Mutations in a minibinder against a staphylococcal YpoC-like protein

A tyrosine stands out on a helix of the target, a YpoC-like domain-containing protein from Staphylococcus, in a site it shares with a methionine and many charged and polar side chains. The binder is a three-helix protein of 81 residues. All structures and binding outcomes here are predictions from modelling, not measurements.

Target sequence: MIDYKSQFLDLEHQLDALATKRLVGKPPSFELLDDYYHLLISYFKDINHISSIEALDDVHLIIKPFNLEERLTYILQRKHHYMGYQQMKTLKSELIKMHAAYRVRYEDDGAS

Starting binder: NSSSYELLSPEEKKVVDKLAKELDILLAELQNIKDDPKSSRAQMVEAMNKVDDVLEELFEYASDVGEKFYQRYQKILTEPN

Trial 1 puts proline in place of the binder's Arg41, which on helix 2 forms a salt bridge with target Asp57 and rests against Glu69 and Glu70. Grafting it onto the starting design leaves the predicted grip about the same. Proline touches only target Glu70, so the salt bridge seems dispensable. Only improvements are carried forward, and arginine stays.

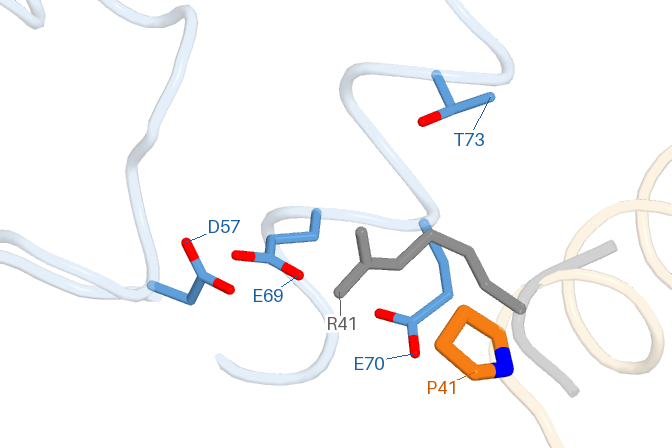
Proline (orange) in place of Arg41 (gray), with target Asp57, Glu69, Glu70 and Thr73 (blue). The close-ups each come from a single predicted structure, whose polar contacts are dashed; the text goes by what most predictions agree on, which may be fewer bonds.

Trial 2 combines tryptophan in place of Gln74 with tyrosine in place of Pro80. The glutamine, on helix 3, hydrogen-bonds to target Gln87 and touches Thr90; the loop proline meets target Phe66. Introducing the pair sharply lowers predicted affinity. No reliable bound arrangement emerges. Added bulk may be responsible, but neither mutation can be singled out.

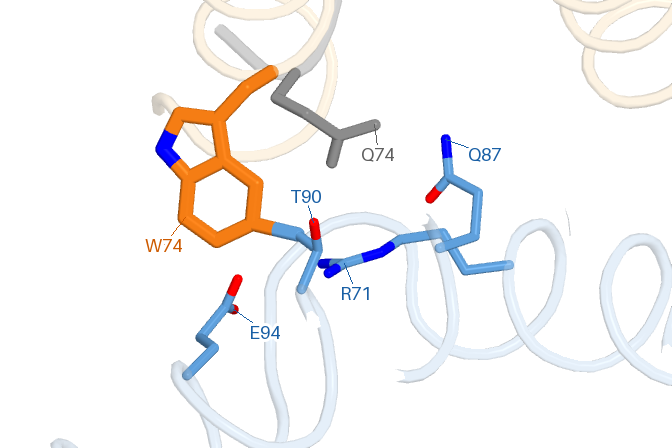
Tryptophan in place of Gln74, with target Arg71, Gln87, Thr90 and Glu94.

Trial 3 tests valine in place of Ile76, a helix 3 residue that grazes target Asn67. What this produces is essentially unaltered binding in the model. Valine remains just as peripheral, and a lost contact between binder Glu56 and target Tyr82 has no evident cost.

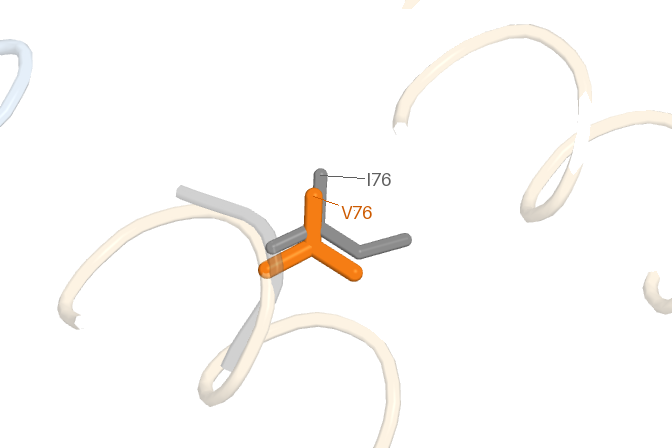
Valine in place of Ile76, with no target residue close enough to draw.

Trial 4 sets tyrosine in place of Glu60, on helix 2, which shares a backbone hydrogen bond with target Arg22. Judged against the best design so far, it confers no appreciable change in predicted binding. The bond survives, as expected if it needs no particular side chain here, and new packing against that arginine apparently adds little.

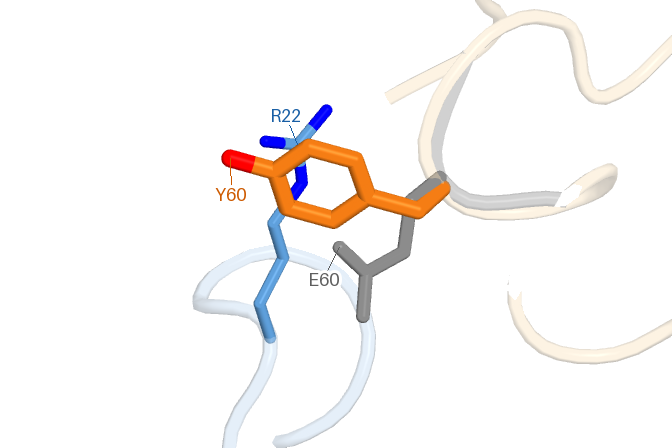
Tyrosine in place of Glu60, with target Arg22.

Trial 5 has alanine in place of Leu8, a loop residue without lasting target contact. The computed call for this mutation is about unchanged. Alanine makes no lasting contact either, which probably explains the indifference.

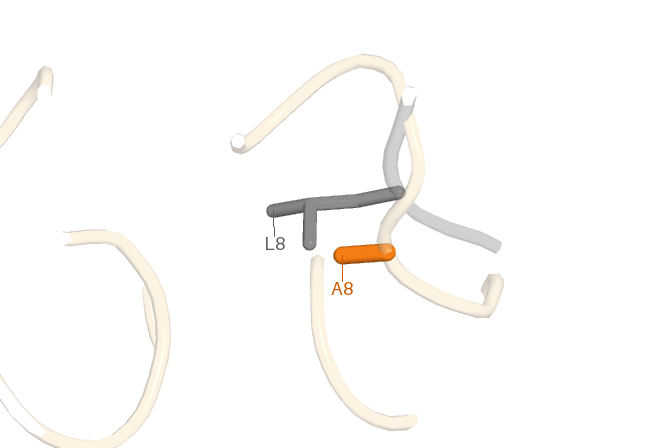
Alanine in place of Leu8, with no target residue close enough to draw.

Trial 6 puts isoleucine in place of Asn49, which reaches from helix 2 to touch and hydrogen-bond with target Arg78. Grafting it on improves the modelled grip. Isoleucine lies against both Tyr74 and Arg78 of the target, and binder Val45 now reaches that tyrosine too. Nonpolar packing against the ring and the arginine's hydrocarbon stem seems worth more than the lost hydrogen bond. Ile49 is carried forward.

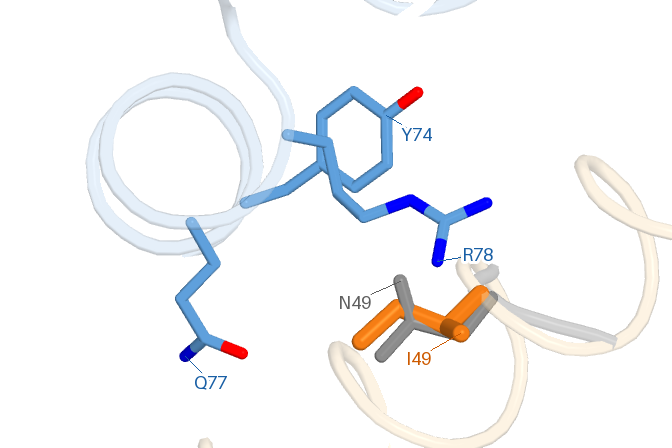
Isoleucine in place of Asn49, with target Tyr74, Gln77 and Arg78.

Trial 7 pairs valine in place of Arg41 with valine in place of Gln74. The arginine contacts target Asp57, Glu69 and Glu70, and the glutamine target Gln87 and Thr90. Introducing both raises predicted affinity. Val41 still rests on the target's two glutamates and Val74 on its Thr90, while the salt bridge and hydrogen bond disappear. Compact nonpolar groups may supply that packing at a lower cost in shedding water, though their separate contributions are unknown. Both are kept.

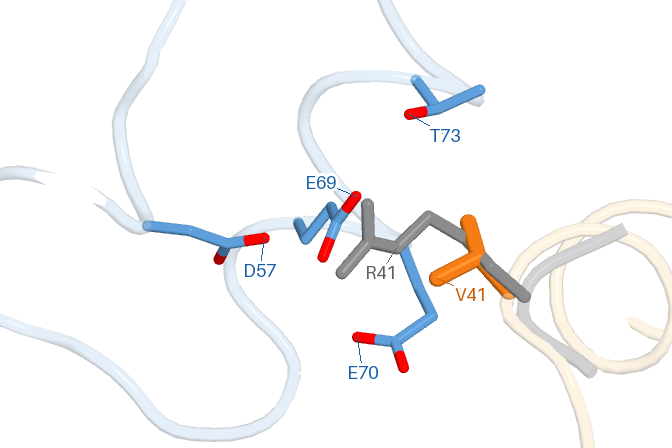
Valine in place of Arg41, with target Asp57, Glu69, Glu70 and Thr73.

Trial 8 tests histidine in place of Val74, which leans on target Thr90. What this produces is weaker predicted binding. Histidine still meets the threonine, but binder Tyr70 loses its hydrogen bond to the backbone of target Gln87. That loss need not be the cause; a larger, polar ring may simply suit this spot less well than valine.

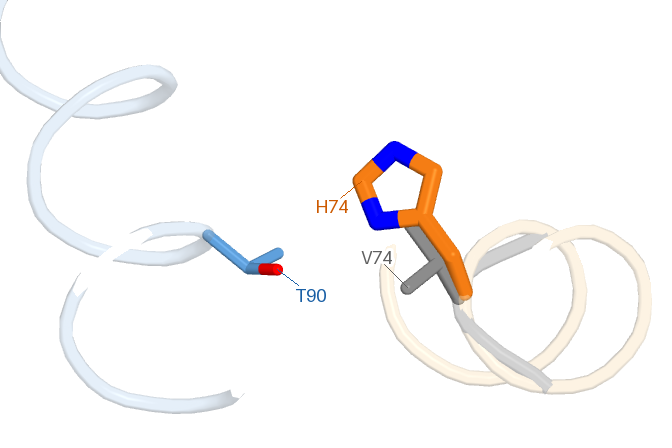
Histidine in place of Val74, with target Thr90.

Trial 9 again has valine in place of Ile76, which still only brushes target Asn67. Judged against the best design so far, it makes little difference to computed binding. The contact stays faint, suggesting that the extra methyl group is unimportant in this background too.

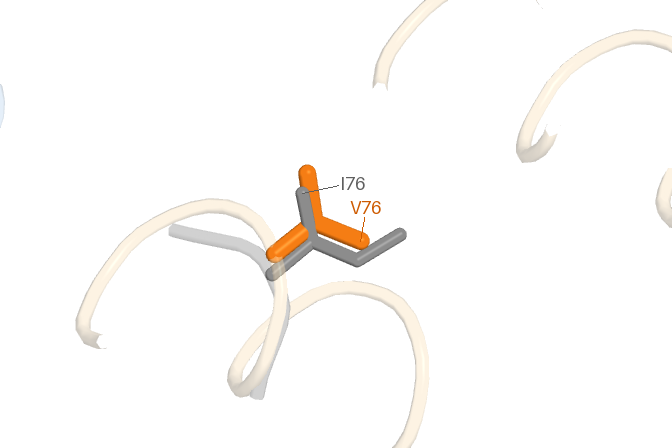
Valine in place of Ile76, with no target residue close enough to draw.

Trial 10 sets glutamate in place of Tyr73, a helix 3 residue that lies against target Gln87 and hydrogen-bonds to it. The prediction for this mutation is improved binding. Glutamate keeps a hydrogen bond to that glutamine and binder Asp52 gains one, although binder Tyr70 loses its bond to the glutamine's backbone. A carboxylate, being a strong hydrogen-bond acceptor, plausibly suits the amide better than a bulky phenol does. Glu73 joins the best design so far.

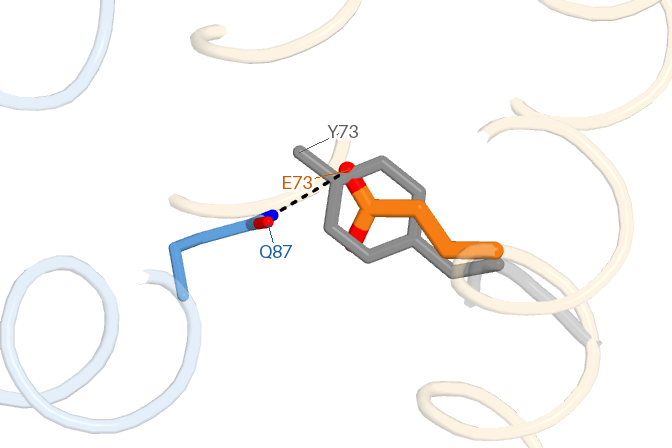
Glutamate in place of Tyr73, with target Gln87.

Trial 11 puts lysine in place of Val41, which now touches target Glu69, Glu70 and Thr73. Grafting it on leaves the expected grip much as it was. Lysine forms salt bridges with target Asp57 and Glu69, but competition from water may cancel their benefit. Valine stays.

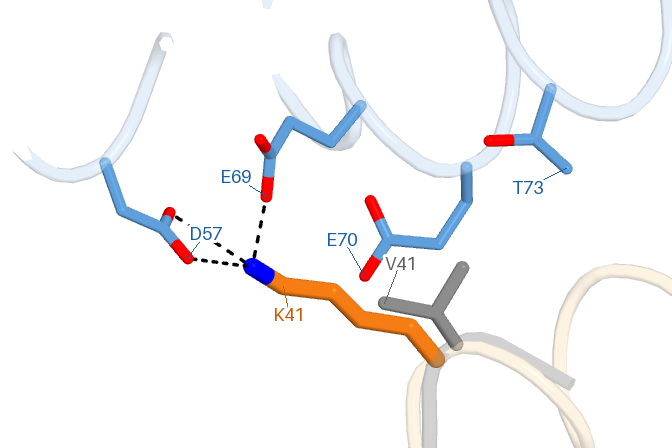
Lysine in place of Val41, with target Asp57, Glu69, Glu70 and Thr73.

Trial 12 combines leucine in place of Ile49, which covers target Tyr74 and Arg78, with proline in place of Leu77, which shares a backbone hydrogen bond with target Asn67. Introducing them greatly lowers predicted affinity. The binder can no longer be placed on the target with confidence. Proline lacks an amide hydrogen and may distort helix 3, but leucine's different shape could also contribute.

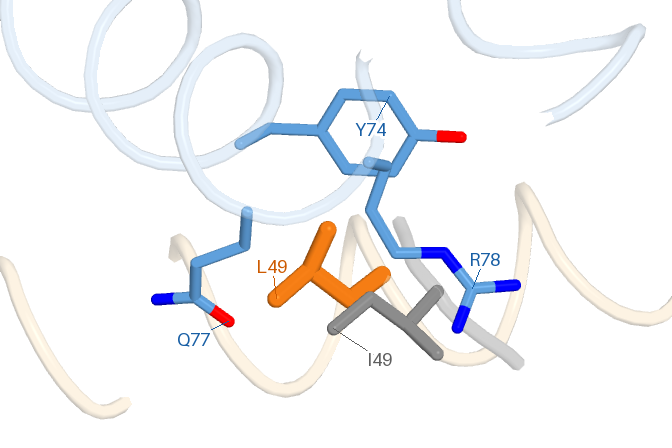
Leucine in place of Ile49, laid onto the earlier design's pose, with target Tyr74, Gln77 and Arg78.

Trial 13 tests valine in place of Asp52, on helix 2, which hydrogen-bonds to target Tyr74 and Gln87 and nestles against that tyrosine and Met83. What this produces is far weaker binding in the model. Valine retains the packing but makes neither hydrogen bond, and several contacts elsewhere shift. The likely cost is leaving two polar target groups without their shared partner.

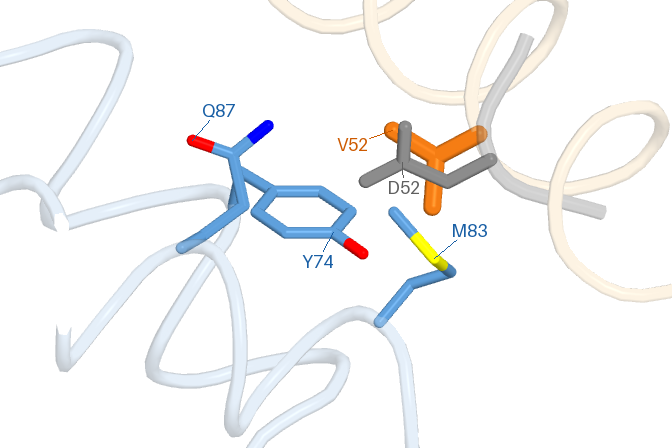
Valine in place of Asp52, with target Tyr74, Met83 and Gln87.

Trial 14 has glutamate in place of Asp53, the helix 2 salt-bridge partner of target Arg78. Judged against the best design so far, it confers no real change in predicted binding. The bridge persists, presumably because the flexible side chains accommodate an extra methylene.

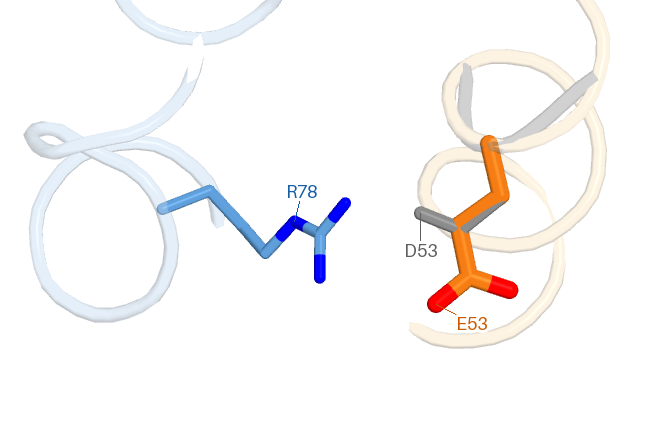
Glutamate in place of Asp53, with target Arg78.

Trial 15 pairs lysine in place of Glu46, on helix 2 with no persistent target contact, with glutamine in place of Glu79, a loop residue skimming target Phe66. The computed call is roughly unchanged. Neither replacement gains a contact, so these charges appear too peripheral to matter much.

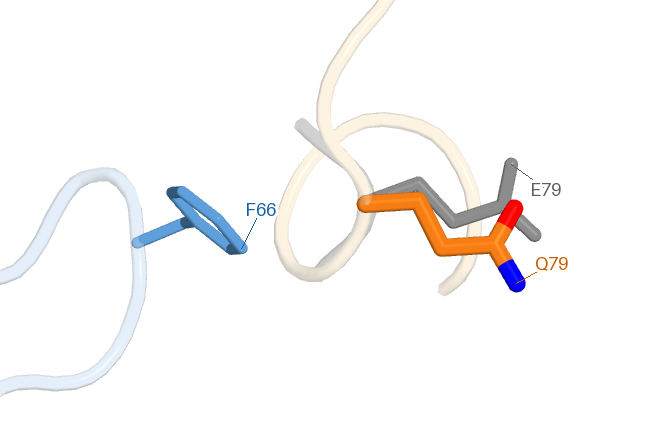
Glutamine in place of Glu79, with target Phe66.

Trial 16 puts tyrosine in place of Glu73, hydrogen-bonded to target Gln87, and histidine in place of Ile76, lightly touching target Asn67. Grafting both on loosens the predicted grip. Both contacts remain and others appear elsewhere, so contacts do not explain the decline. It agrees with the preference for glutamate in trial 10, although histidine may share responsibility.

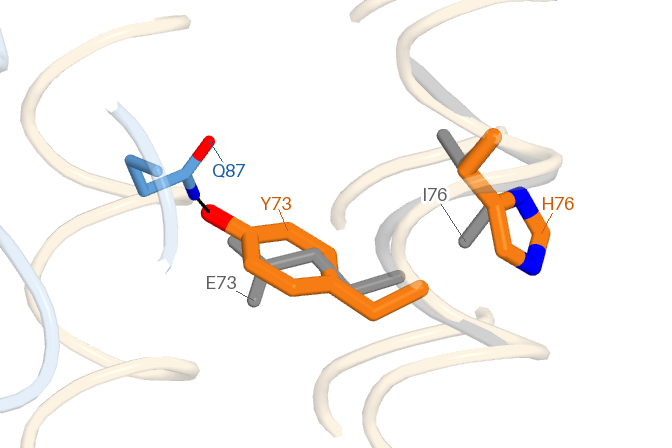
Tyrosine in place of Glu73 and histidine in place of Ile76, with target Gln87.

Trial 17 sets tyrosine in place of Lys34, a helix 1 residue just within reach of target Asn67. Introducing it keeps predicted affinity about level. The ring settles against the asparagine while binder Val41 loses touch with target Thr73; these changes may be minor or may offset each other.

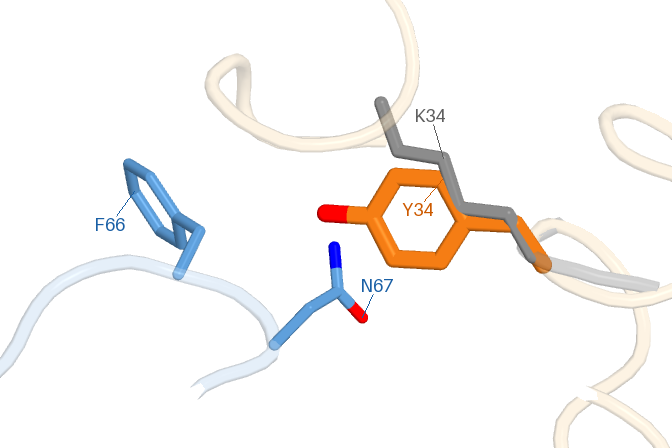
Tyrosine in place of Lys34, with target Phe66 and Asn67.

Trial 18 tests asparagine in place of Asp52, which links target Tyr74 and Gln87 and touches Met83. What this produces is much weaker predicted binding. The binder adopts a different pose, with asparagine hydrogen-bonded to target Lys97 instead and several helix 2 contacts lost. Since the nearly same-sized amide fails as valine does, the charged carboxylate is probably what this position needs.

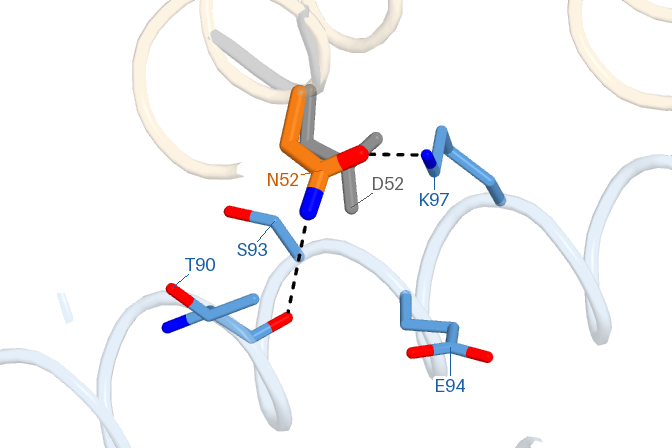
Asparagine in place of Asp52, with the old binder laid onto the new pose beside target Thr90, Ser93, Glu94 and Lys97.

The best design overall comes from trial 10 and is predicted to bind far better than the start. It carries valine in place of Arg41, isoleucine in place of Asn49, glutamate in place of Tyr73 and valine in place of Gln74.

Final binder: NSSSYELLSPEEKKVVDKLAKELDILLAELQNIKDDPKSSVAQMVEAMIKVDDVLEELFEYASDVGEKFYQREVKILTEPN

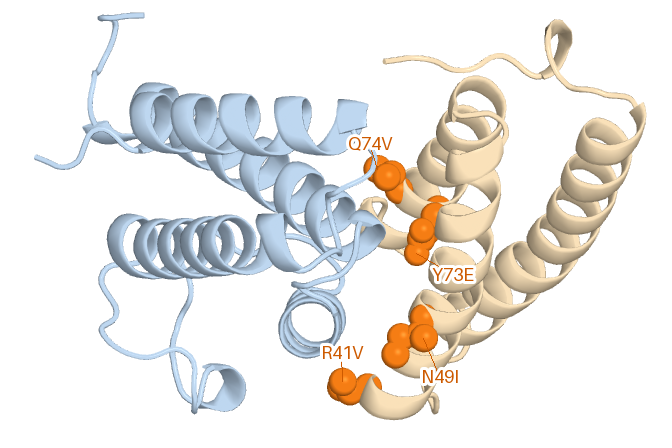
The final complex, with the target pale blue, the binder pale orange and side chains that differ from the start as orange spheres.

The predictions favor a polar center surrounded by close packing from binder helices 2 and 3. At that center, an aspartate at binder position 52 hydrogen-bonds to target Tyr74 and Gln87, and a glutamate at 73 also engages the glutamine. Nonpolar binder residues Val45, Met48 and Ile49 cover the target's tyrosine. Binder Leu55, Phe59 and Tyr70 gather around target Met83, though these three go untested. A small nonpolar side chain suits binder position 74, opposite target Thr90, and either acid at 53 can pair with target Arg78.

Binder position 41 is tolerant, with no clear predicted reward for salt bridges, and the peripheral mutations tested alone offer little. The models disfavor valine or asparagine at 52, tyrosine at 73 and histidine at 74. On the less certain evidence of paired mutations, they also argue against large aromatic residues at 74 and 80, and against proline at 77 in helix 3.